# Fitting a minibinder to phosphohistidine phosphatase SixA

A phenylalanine closes the target chain, offering a large aromatic ring at one edge of the binding site. The target was the phosphohistidine phosphatase SixA from an unclassified Elusimicrobiota organism, and its partner a helical minibinder of 70 residues. The structures and binding effects described here, however plausible, were computed rather than measured.

Target sequence: MHQNRQNARHGPDQGYDLVFLRHGHALSTGEAGVLRDCDRPLSERGAAQARKTAIRLKQAGFLPELIIASPFSRAATTADIAAEIFPGARRLGSAALSDGDAAGVLKLLAGAALRPGAGLLLVGHQPLLGFLAGRVMIREAFPLAPAGFVRINTNSDGFAPDPAATLTEFYTPAGNIF

Starting binder: QNPFSSAEIRKIIAKMRKEIENMMAEGADPEEIEEAKEYKMQILEFLEKQNKKLDEEDRILMEEMMEYLQ

Folding the sequences together gives this model.
């Protein structure tokens, strides 16, 4: 265990508040008339899902300092919708989320200099998001529905496995799993 | 560490039924209902993997819910 000051400040109320959000429903390439998967747009249904989910997070007291999104159109648009609900959050894009690059996401977080107790919203794709959430919780990879999320409180600032991490919410637009 | 308790499993299963019933009552599209059922099946499979030491009552509850979702 790391022995710097970051490891000394903690109760669950003051841990990092992490949300792993899968993008909303997206049109296929054929439906949208686009050539590349990365250009598949969020559908009208997907946009409604994303808005409902972001409002749910706000009502639950979530307040992100930082929103990081995959650059794929459907994820970026999901993050744009979330940013309308959370206008004070900083915004970043990362290809690590679209590339399935867990190490890249972890490195990005190490460099993000989040404040103690910060909220973080990651917007991306399966299976990477479920894997990262499972890693922090020391559980199996979480199944995420479109615009569904896992919300975790952890004292670990690097997505490291944390035996004391708590699952705050496991949600789909159809309703909470928890 | 961190397996779901029997109480948590029962709460999850009860919510699954209620959510499907609510979707039907609200007139959700059949496609959305089928997607929700498929996802809830994935959740049950996840719970089985996570909690390999389920007691018999919890196994029966999960089996009954899997039947309902089909």
């Amino acid at each position: 265990m790391h022995q710097n000051r970051q490891n000394a400040r903690h109760g669950p109320d003051q841990g990092y508040d992490l949300v792993f959000l899968r993008h909303g429903h997206a049109l296929s390439t054929g439906e949208a008339g686009v050539l590349r998967d990365c250009d598949r747009p969020l559908s009208e249904r997907g946009a409604a899902q994303a808005r409902k989910t972001a409002i749910r997070l706000k009502q639950a007291g979530f307040l992100p300092e930082l929103i990081i999104a995959s650059p794929f159109s459907r994820a970026a648009t999901t993050a744009d919708i979330a940013a309308e609900i959370f206008p004070g959050a900083r915004r970043l894009g990362s290809a690590a989320l679209s590339d399935g690059d867990a190490a890249g996401v972890l490195k990005l977080l190490a460099g993000a200099a989040l404040r103690p107790g910060a909220g973080l919203l990651l917007v991306g794709h399966q299976p990477l998001l479920g894997f990262l959430a499972g890693r922090v919780m020391i559980r199996e990879a979480f199944p995420l529905a479109p615009a569904g999320f896992v919300r975790i409180n952890t004292n670990s600032d690097g997505f490291a496995p944390d035996p004391a991490a708590t699952l705050t919410e496991f949600y789909t637009p159809a309703g909470n799993i928890f | 560490q961190n397996p779901f308790s029997s109480a948590e499993i029962r709460k999850i299963i009860a919510k699954m039924r209620k959510e499907i019933e609510n979707m039907m009552a609200e007139g959700a599209d059949p496609e959305e209902i089928e997607e929700a059922k498929e996802y809830k099946m994935q959740i049950l499979e996840f719970l089985e993997k996570q909690n390999k030491k389920l007691d018999e009552e919890d196994r029966i509850l999960m089996e009954e819910m899997m039947e309902y979702l089909q």

Initially, the binder's N-terminal loop lay against target Arg139, while helix 1 covered target Ile177 and Phe178. Helix 2 followed the target loop from Glu140 to Ala145 and formed salt bridges with target Arg45. Every replacement was made in the binder, on the best design so far, called the incumbent.

## Trial 1

Isoleucine in place of Phe4, aspartate in place of Glu32 and phenylalanine in place of Ile43 reduced predicted binding. The original residues had met target Phe178, Arg45 and Phe170, respectively, among others. The variant could not be placed reliably, leaving the cause unresolved.

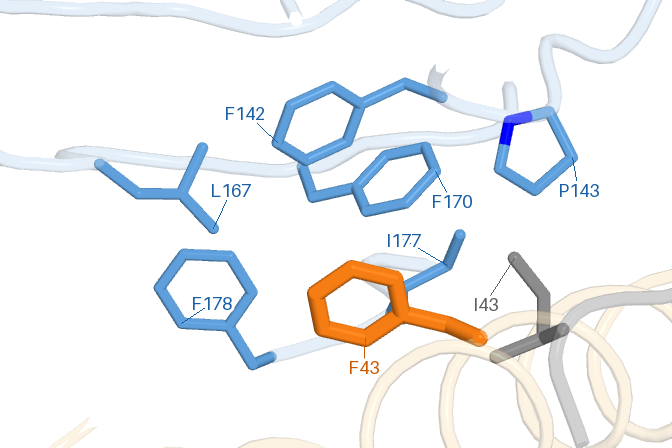
Phenylalanine (orange) in place of Ile43 (gray), with target residues including Pro143, Phe170 and Ile177 in blue. Each close-up shows one of several predicted models, with close polar atoms joined by dashes; some don't hold up in repeat predictions, and the text doesn't count them.

## Trial 2

Tyrosine in place of Phe4, asparagine in place of Glu31 and leucine in place of Tyr39 made a poorer predicted binder. No dependable complex emerged. Leucine cannot reproduce Tyr39's hydrogen bond to the backbone of target Pro143, which may have contributed.

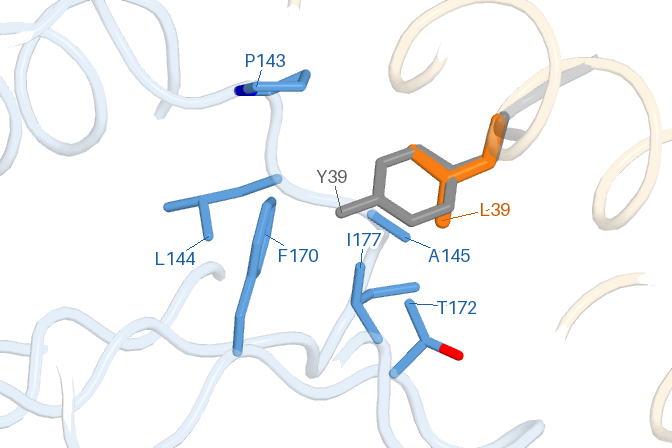
Leucine in place of Tyr39, overlaid on the earlier pose near target Pro143, Leu144 and Ala145.

## Trial 3

With leucine in place of Phe46 alone, the design was predicted to bind more weakly. The ring had extended from helix 2 across the target loop from Glu140 to Pro143. The new pose was uncertain, but shorter, branched leucine probably covered that stretch less well.

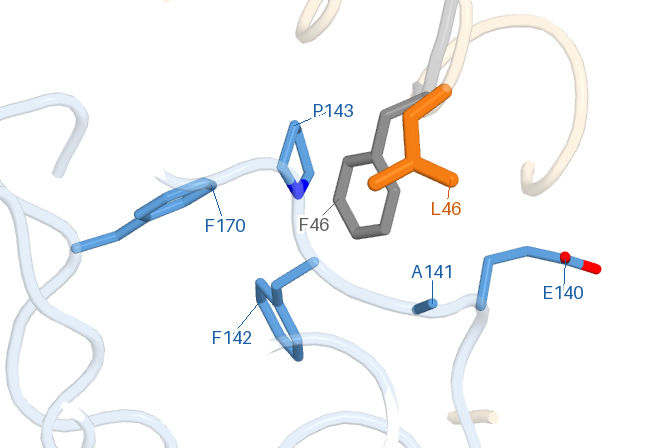
Leucine in place of Phe46, overlaid on the earlier pose beside target Glu140 through Pro143.

## Trial 4

Methionine in place of Phe4, glycine in place of Glu32 and leucine in place of Phe46 brought a predicted loss. No trustworthy pose resulted. Besides repeating the unfavorable leucine, this combination removed Glu32's salt bridge to target Arg45, and glycine may have loosened helix 2.

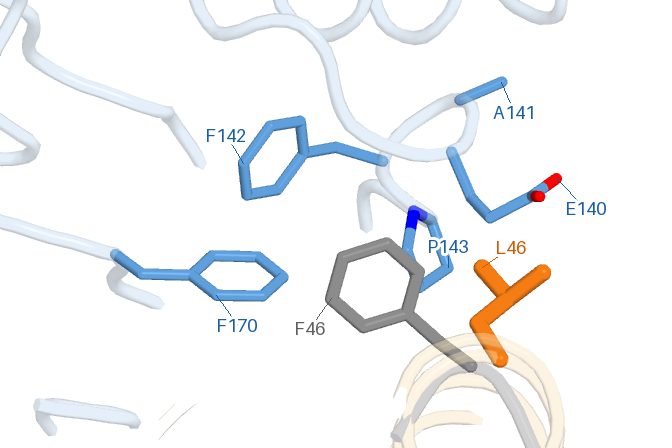
Leucine in place of Phe46, superimposed on the earlier pose near target Phe142 and Pro143.

## Trial 5

Lysine in place of Asn2, asparagine in place of Glu19 and asparagine in place of Gln50 produced a large predicted gain, and this design became the incumbent.

Asn2 had hydrogen-bonded to target Met137 and Arg139. Lys2 kept the Arg139 bond, paired backbone to backbone with target Ile138, and reached the backbone of target Pro163 and Ala165. A long side chain ending in an amine suits such exposed carbonyls. Its neighbor Gln1 gained bonds to the target backbone at Arg139 and Glu140.

Asn50 preserved glutamine's bond to target Glu140, and position 19 remained peripheral. Better anchoring of the N-terminus seemed the likeliest explanation, although no replacement was tested alone.

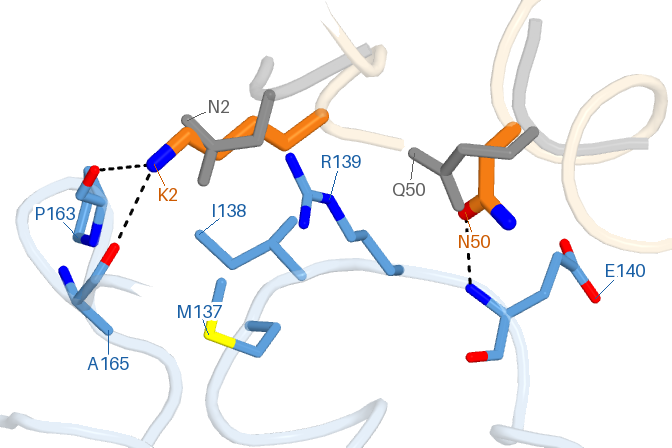
Lysine in place of Asn2 and asparagine in place of Gln50, with target Met137 through Glu140, Pro163 and Ala165.

## Trial 6

Arginine in place of Lys2, proline in place of Glu8 and glutamine in place of Lys11 were predicted to be severely damaging. Glu8 had formed a salt bridge with target Arg139 and, like Lys11, leaned on target Phe178. Proline removes that charge and could disturb helix 1, but there was no reliable pose to check this against.

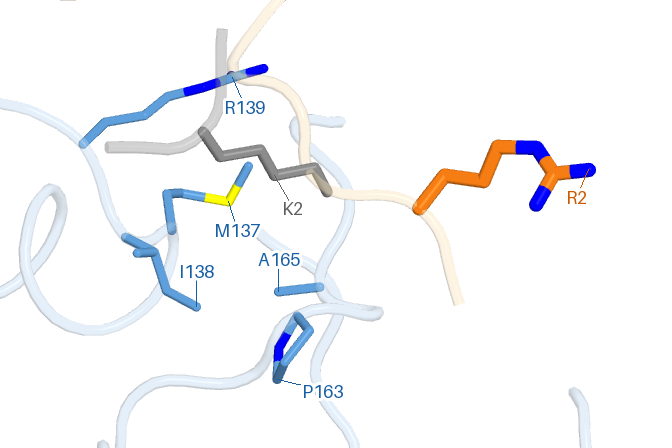
Arginine in place of Lys2, overlaid on the earlier pose near target Ile138, Pro163 and Ala165.

## Trial 7

Arginine in place of Ile12 made a far poorer predicted binder. Isoleucine had nestled against target Ile177 and Phe178, whereas arginine bonded to the backbone of target Phe170. The binder shifted, and Gln1 lost its bonds to the target backbone. This hydrophobic patch apparently accommodated a long, charged side chain poorly at position 12.

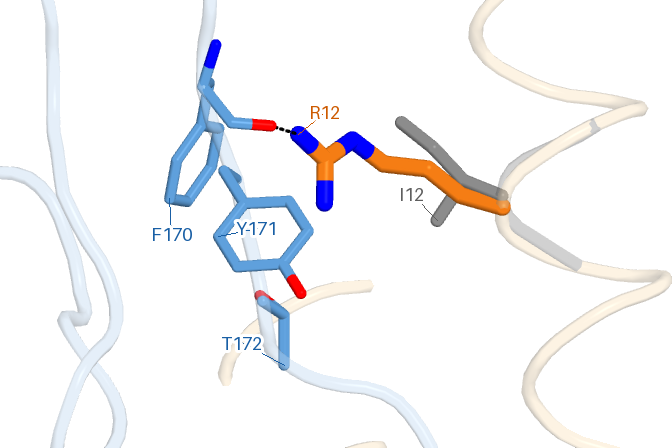
Arginine in place of Ile12, with the old binder overlaid on the new pose near target Phe170 through Thr172.

## Trial 8

Arginine in place of Gln1, leucine in place of Ile12 and histidine in place of Glu35 sharply reduced predicted binding. Arg1 gained a salt bridge with target Glu140 but gave up glutamine's hydrogen bonds to the target backbone, possibly a costly exchange. Leu12 kept isoleucine's partners, while His35 lost a marginal contact with target Arg45.

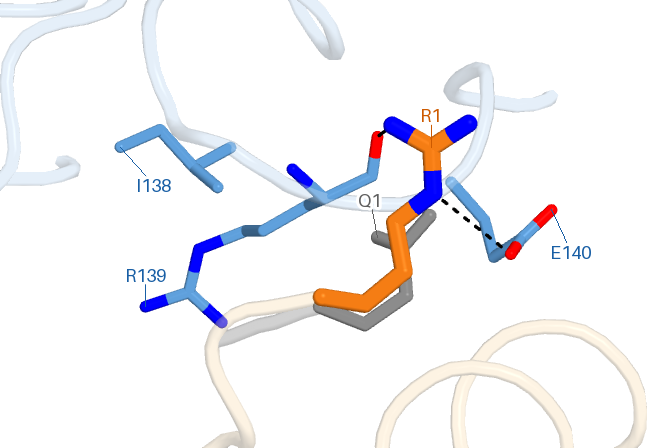
Arginine in place of Gln1, beside target Ile138, Arg139 and Glu140.

## Trial 9

Aspartate in place of Glu8, arginine in place of Tyr39 and histidine in place of Ile43 gave a large predicted loss. The complex was poorly defined. Tyr39 had covered target Pro143 through Ala145, and Ile43 target Phe170 and Ile177, so more polar groups may have suited these surfaces badly.

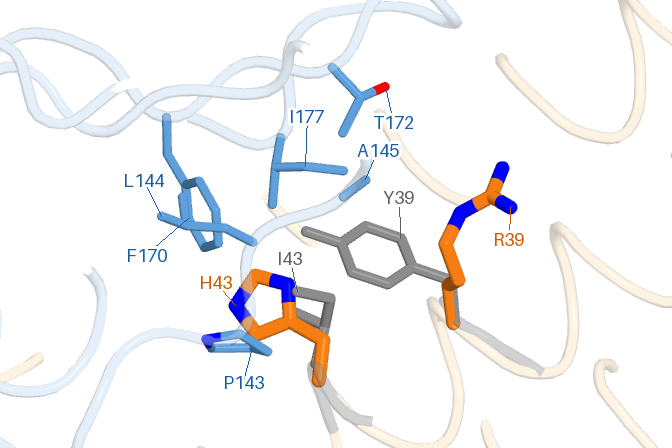
Histidine in place of Ile43 and arginine in place of Tyr39, overlaid on the earlier pose near target Pro143 and Phe170.

## Trial 10

Tyrosine in place of Lys15 left predicted binding essentially unchanged, and the incumbent stayed. Both side chains lay along target Asn176, Ile177 and Phe178, suggesting that the ring offered little beyond lysine's aliphatic stem.

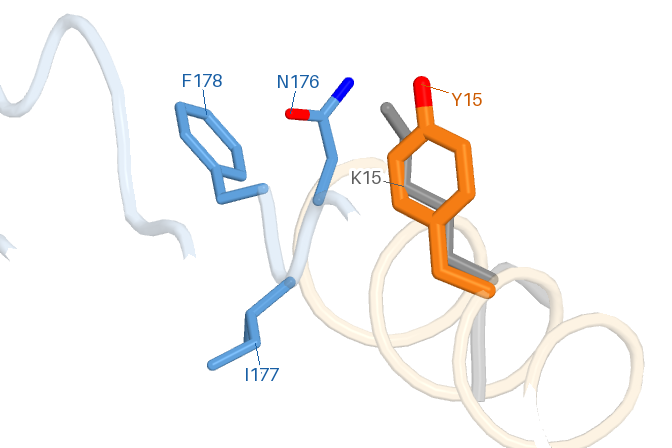
Tyrosine in place of Lys15, beside target Asn176, Ile177 and Phe178.

## Trial 11

Histidine in place of Tyr39 improved predicted binding and was carried forward. The smaller ring lost contact with target Thr172 but stayed against Pro143 through Ala145, keeping the hydrogen bond to the Pro143 backbone and adding one to that of Ala145. Imidazole can both donate and accept, which probably suited this exposed loop.

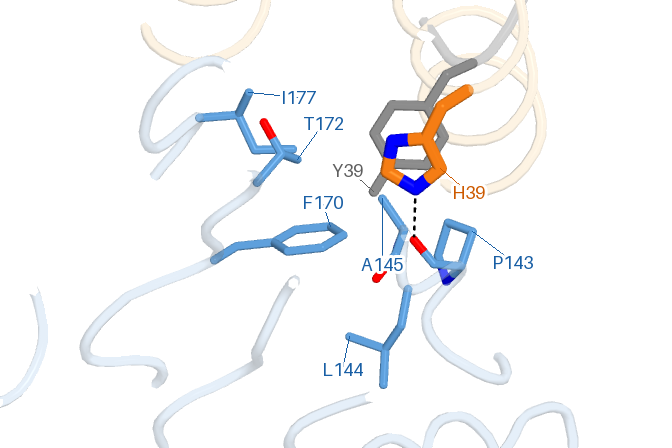
Histidine in place of Tyr39, with target Pro143, Leu144, Ala145 and Thr172.

## Trial 12

With isoleucine in place of Lys40, leucine in place of Phe46 and leucine in place of Asn50, the design was predicted to bind far more weakly. Position 40 had hardly engaged the target. Leu46 no longer reached target Ala141 or Pro143, and both position 50 and Gln1 lost hydrogen bonds to target Glu140. A looser hold on this loop probably outweighed new contacts elsewhere.

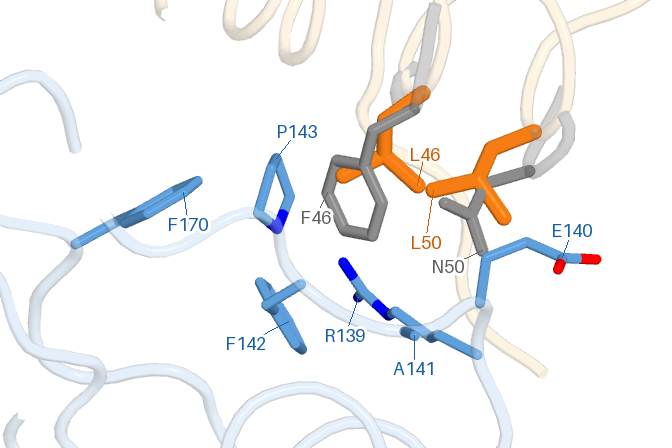
Leucines in place of Phe46 and Asn50, along target Arg139 through Pro143.

## Trial 13

Phenylalanine in place of Ile43 was predicted to be damaging. The ring retained target Phe170 and Ile177 and added Pro143, but binder Glu32 lost its salt bridge to target Arg45. The extra bulk may have altered how helix 2 sat.

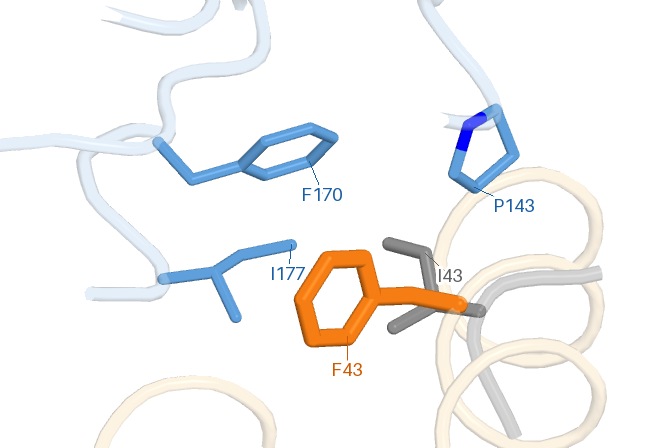
Phenylalanine in place of Ile43, among target Pro143, Phe170 and Ile177.

## Trial 14

Glutamate in place of Phe4, tyrosine in place of Met16 and serine in place of Lys49 greatly reduced predicted binding. Phe4 had rested on target Arg139 and Lys49 on target Glu140, while Met16 only grazed target Ile177. Without a credible pose, their effects could not be separated.

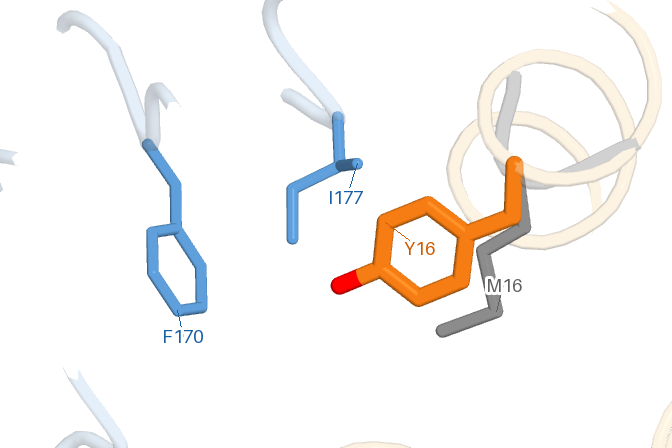
Tyrosine in place of Met16, overlaid on the earlier pose near target Phe170 and Ile177.

## Trial 15

Arginine in place of Gln1, glutamate in place of Phe4 and phenylalanine in place of Ile12 yielded a much poorer predicted binder. Its placement was uncertain, although the new charges nominally complemented target Glu140 and Arg139. Loss of Gln1's hydrogen bonds or crowding against target Phe178 could have contributed.

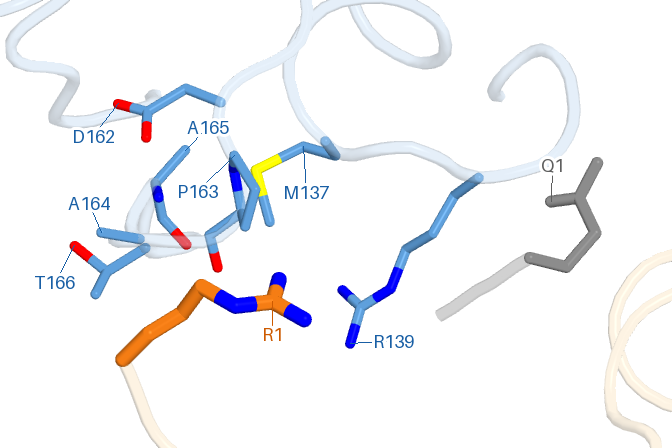
Arginine in place of Gln1, overlaid on the earlier pose near target Arg139, Asp162 and Pro163.

## Trial 16

Glutamine in place of Ile12, threonine in place of His39 and lysine in place of Asn50 caused a heavy predicted loss. No convincing arrangement emerged. The combination plausibly disturbed both the nonpolar contact with target Phe178 and the bonds to the target backbone at Glu140, Pro143 and Ala145.

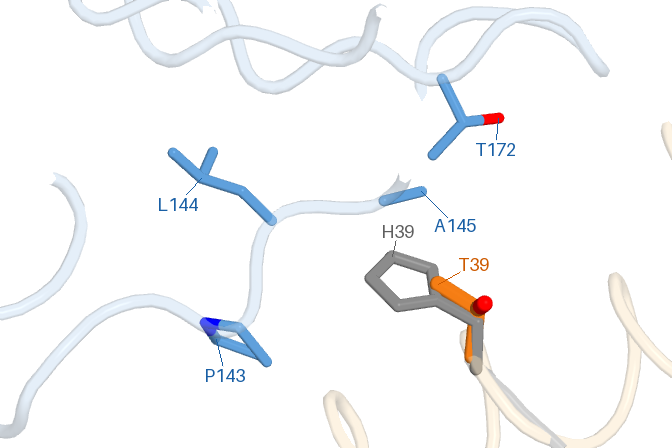
Threonine in place of His39, overlaid on the earlier pose beside target Pro143 through Ala145.

## Trial 17

With arginine in place of Lys2, arginine in place of Lys15 and methionine in place of Phe46, the design was predicted to bind more tightly and became the incumbent.

Arg2 kept lysine's bonds and added others to the backbone of target Met137 and Asp162, despite the nearby positive charge of target Arg139. Arg15 retained a bond to target Asn176 and gained one to the backbone of target Phe178. Met46 lost target Ala141 but, unlike leucine, still reached Pro143. The guanidinium groups' extra donors may explain the gain, though the three replacements shared the credit.

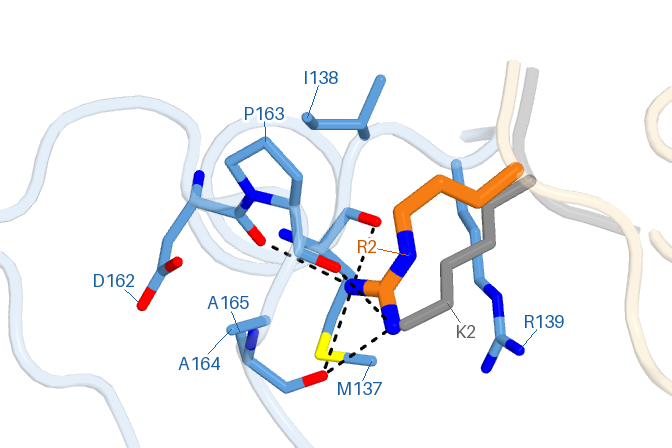
Arginine in place of Lys2, with target Met137 through Arg139 and Asp162 through Ala165.

## What the target wants

The design from trial 17 was the best overall, a far better predicted binder than the start, with a confidently modelled interface. It carried Arg2, Arg15, Asn19, His39, Met46 and Asn50.

Final binder: QRPFSSAEIRKIIARMRKNIENMMAEGADPEEIEEAKEHKMQILEMLEKNNKKLDEEDRILMEEMMEYLQ

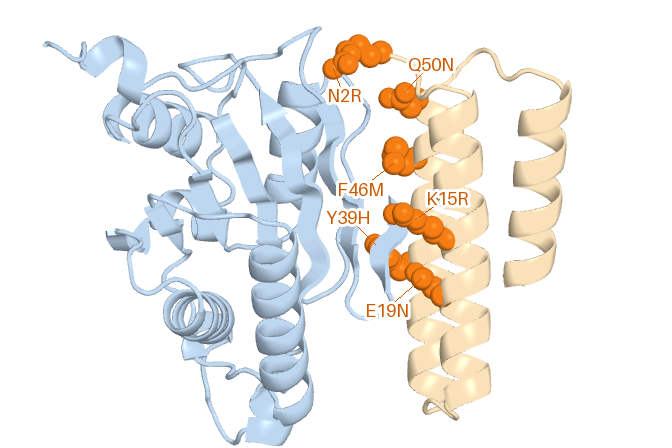
The final complex, with the target pale blue, the binder pale orange and side chains differing from the start as orange spheres.

The predictions favored hydrogen bonds to exposed target backbone: glutamine at binder position 1, a long basic donor at 2, histidine at 39 and an amide at 50. They also favored isoleucines at 12 and 43 against the patch formed by target Phe170, Ile177 and Phe178. Position 15 suited a long side chain, position 46 took methionine or phenylalanine, and the best design kept Glu8, Glu32 and Glu35 opposite the target's arginines.

The predictions argued against arginine at 12, phenylalanine at 43 and leucine at 46. Arginine at 1, proline in helix 1 and removal of Phe4 also looked unfavorable, though these were tested only alongside other replacements.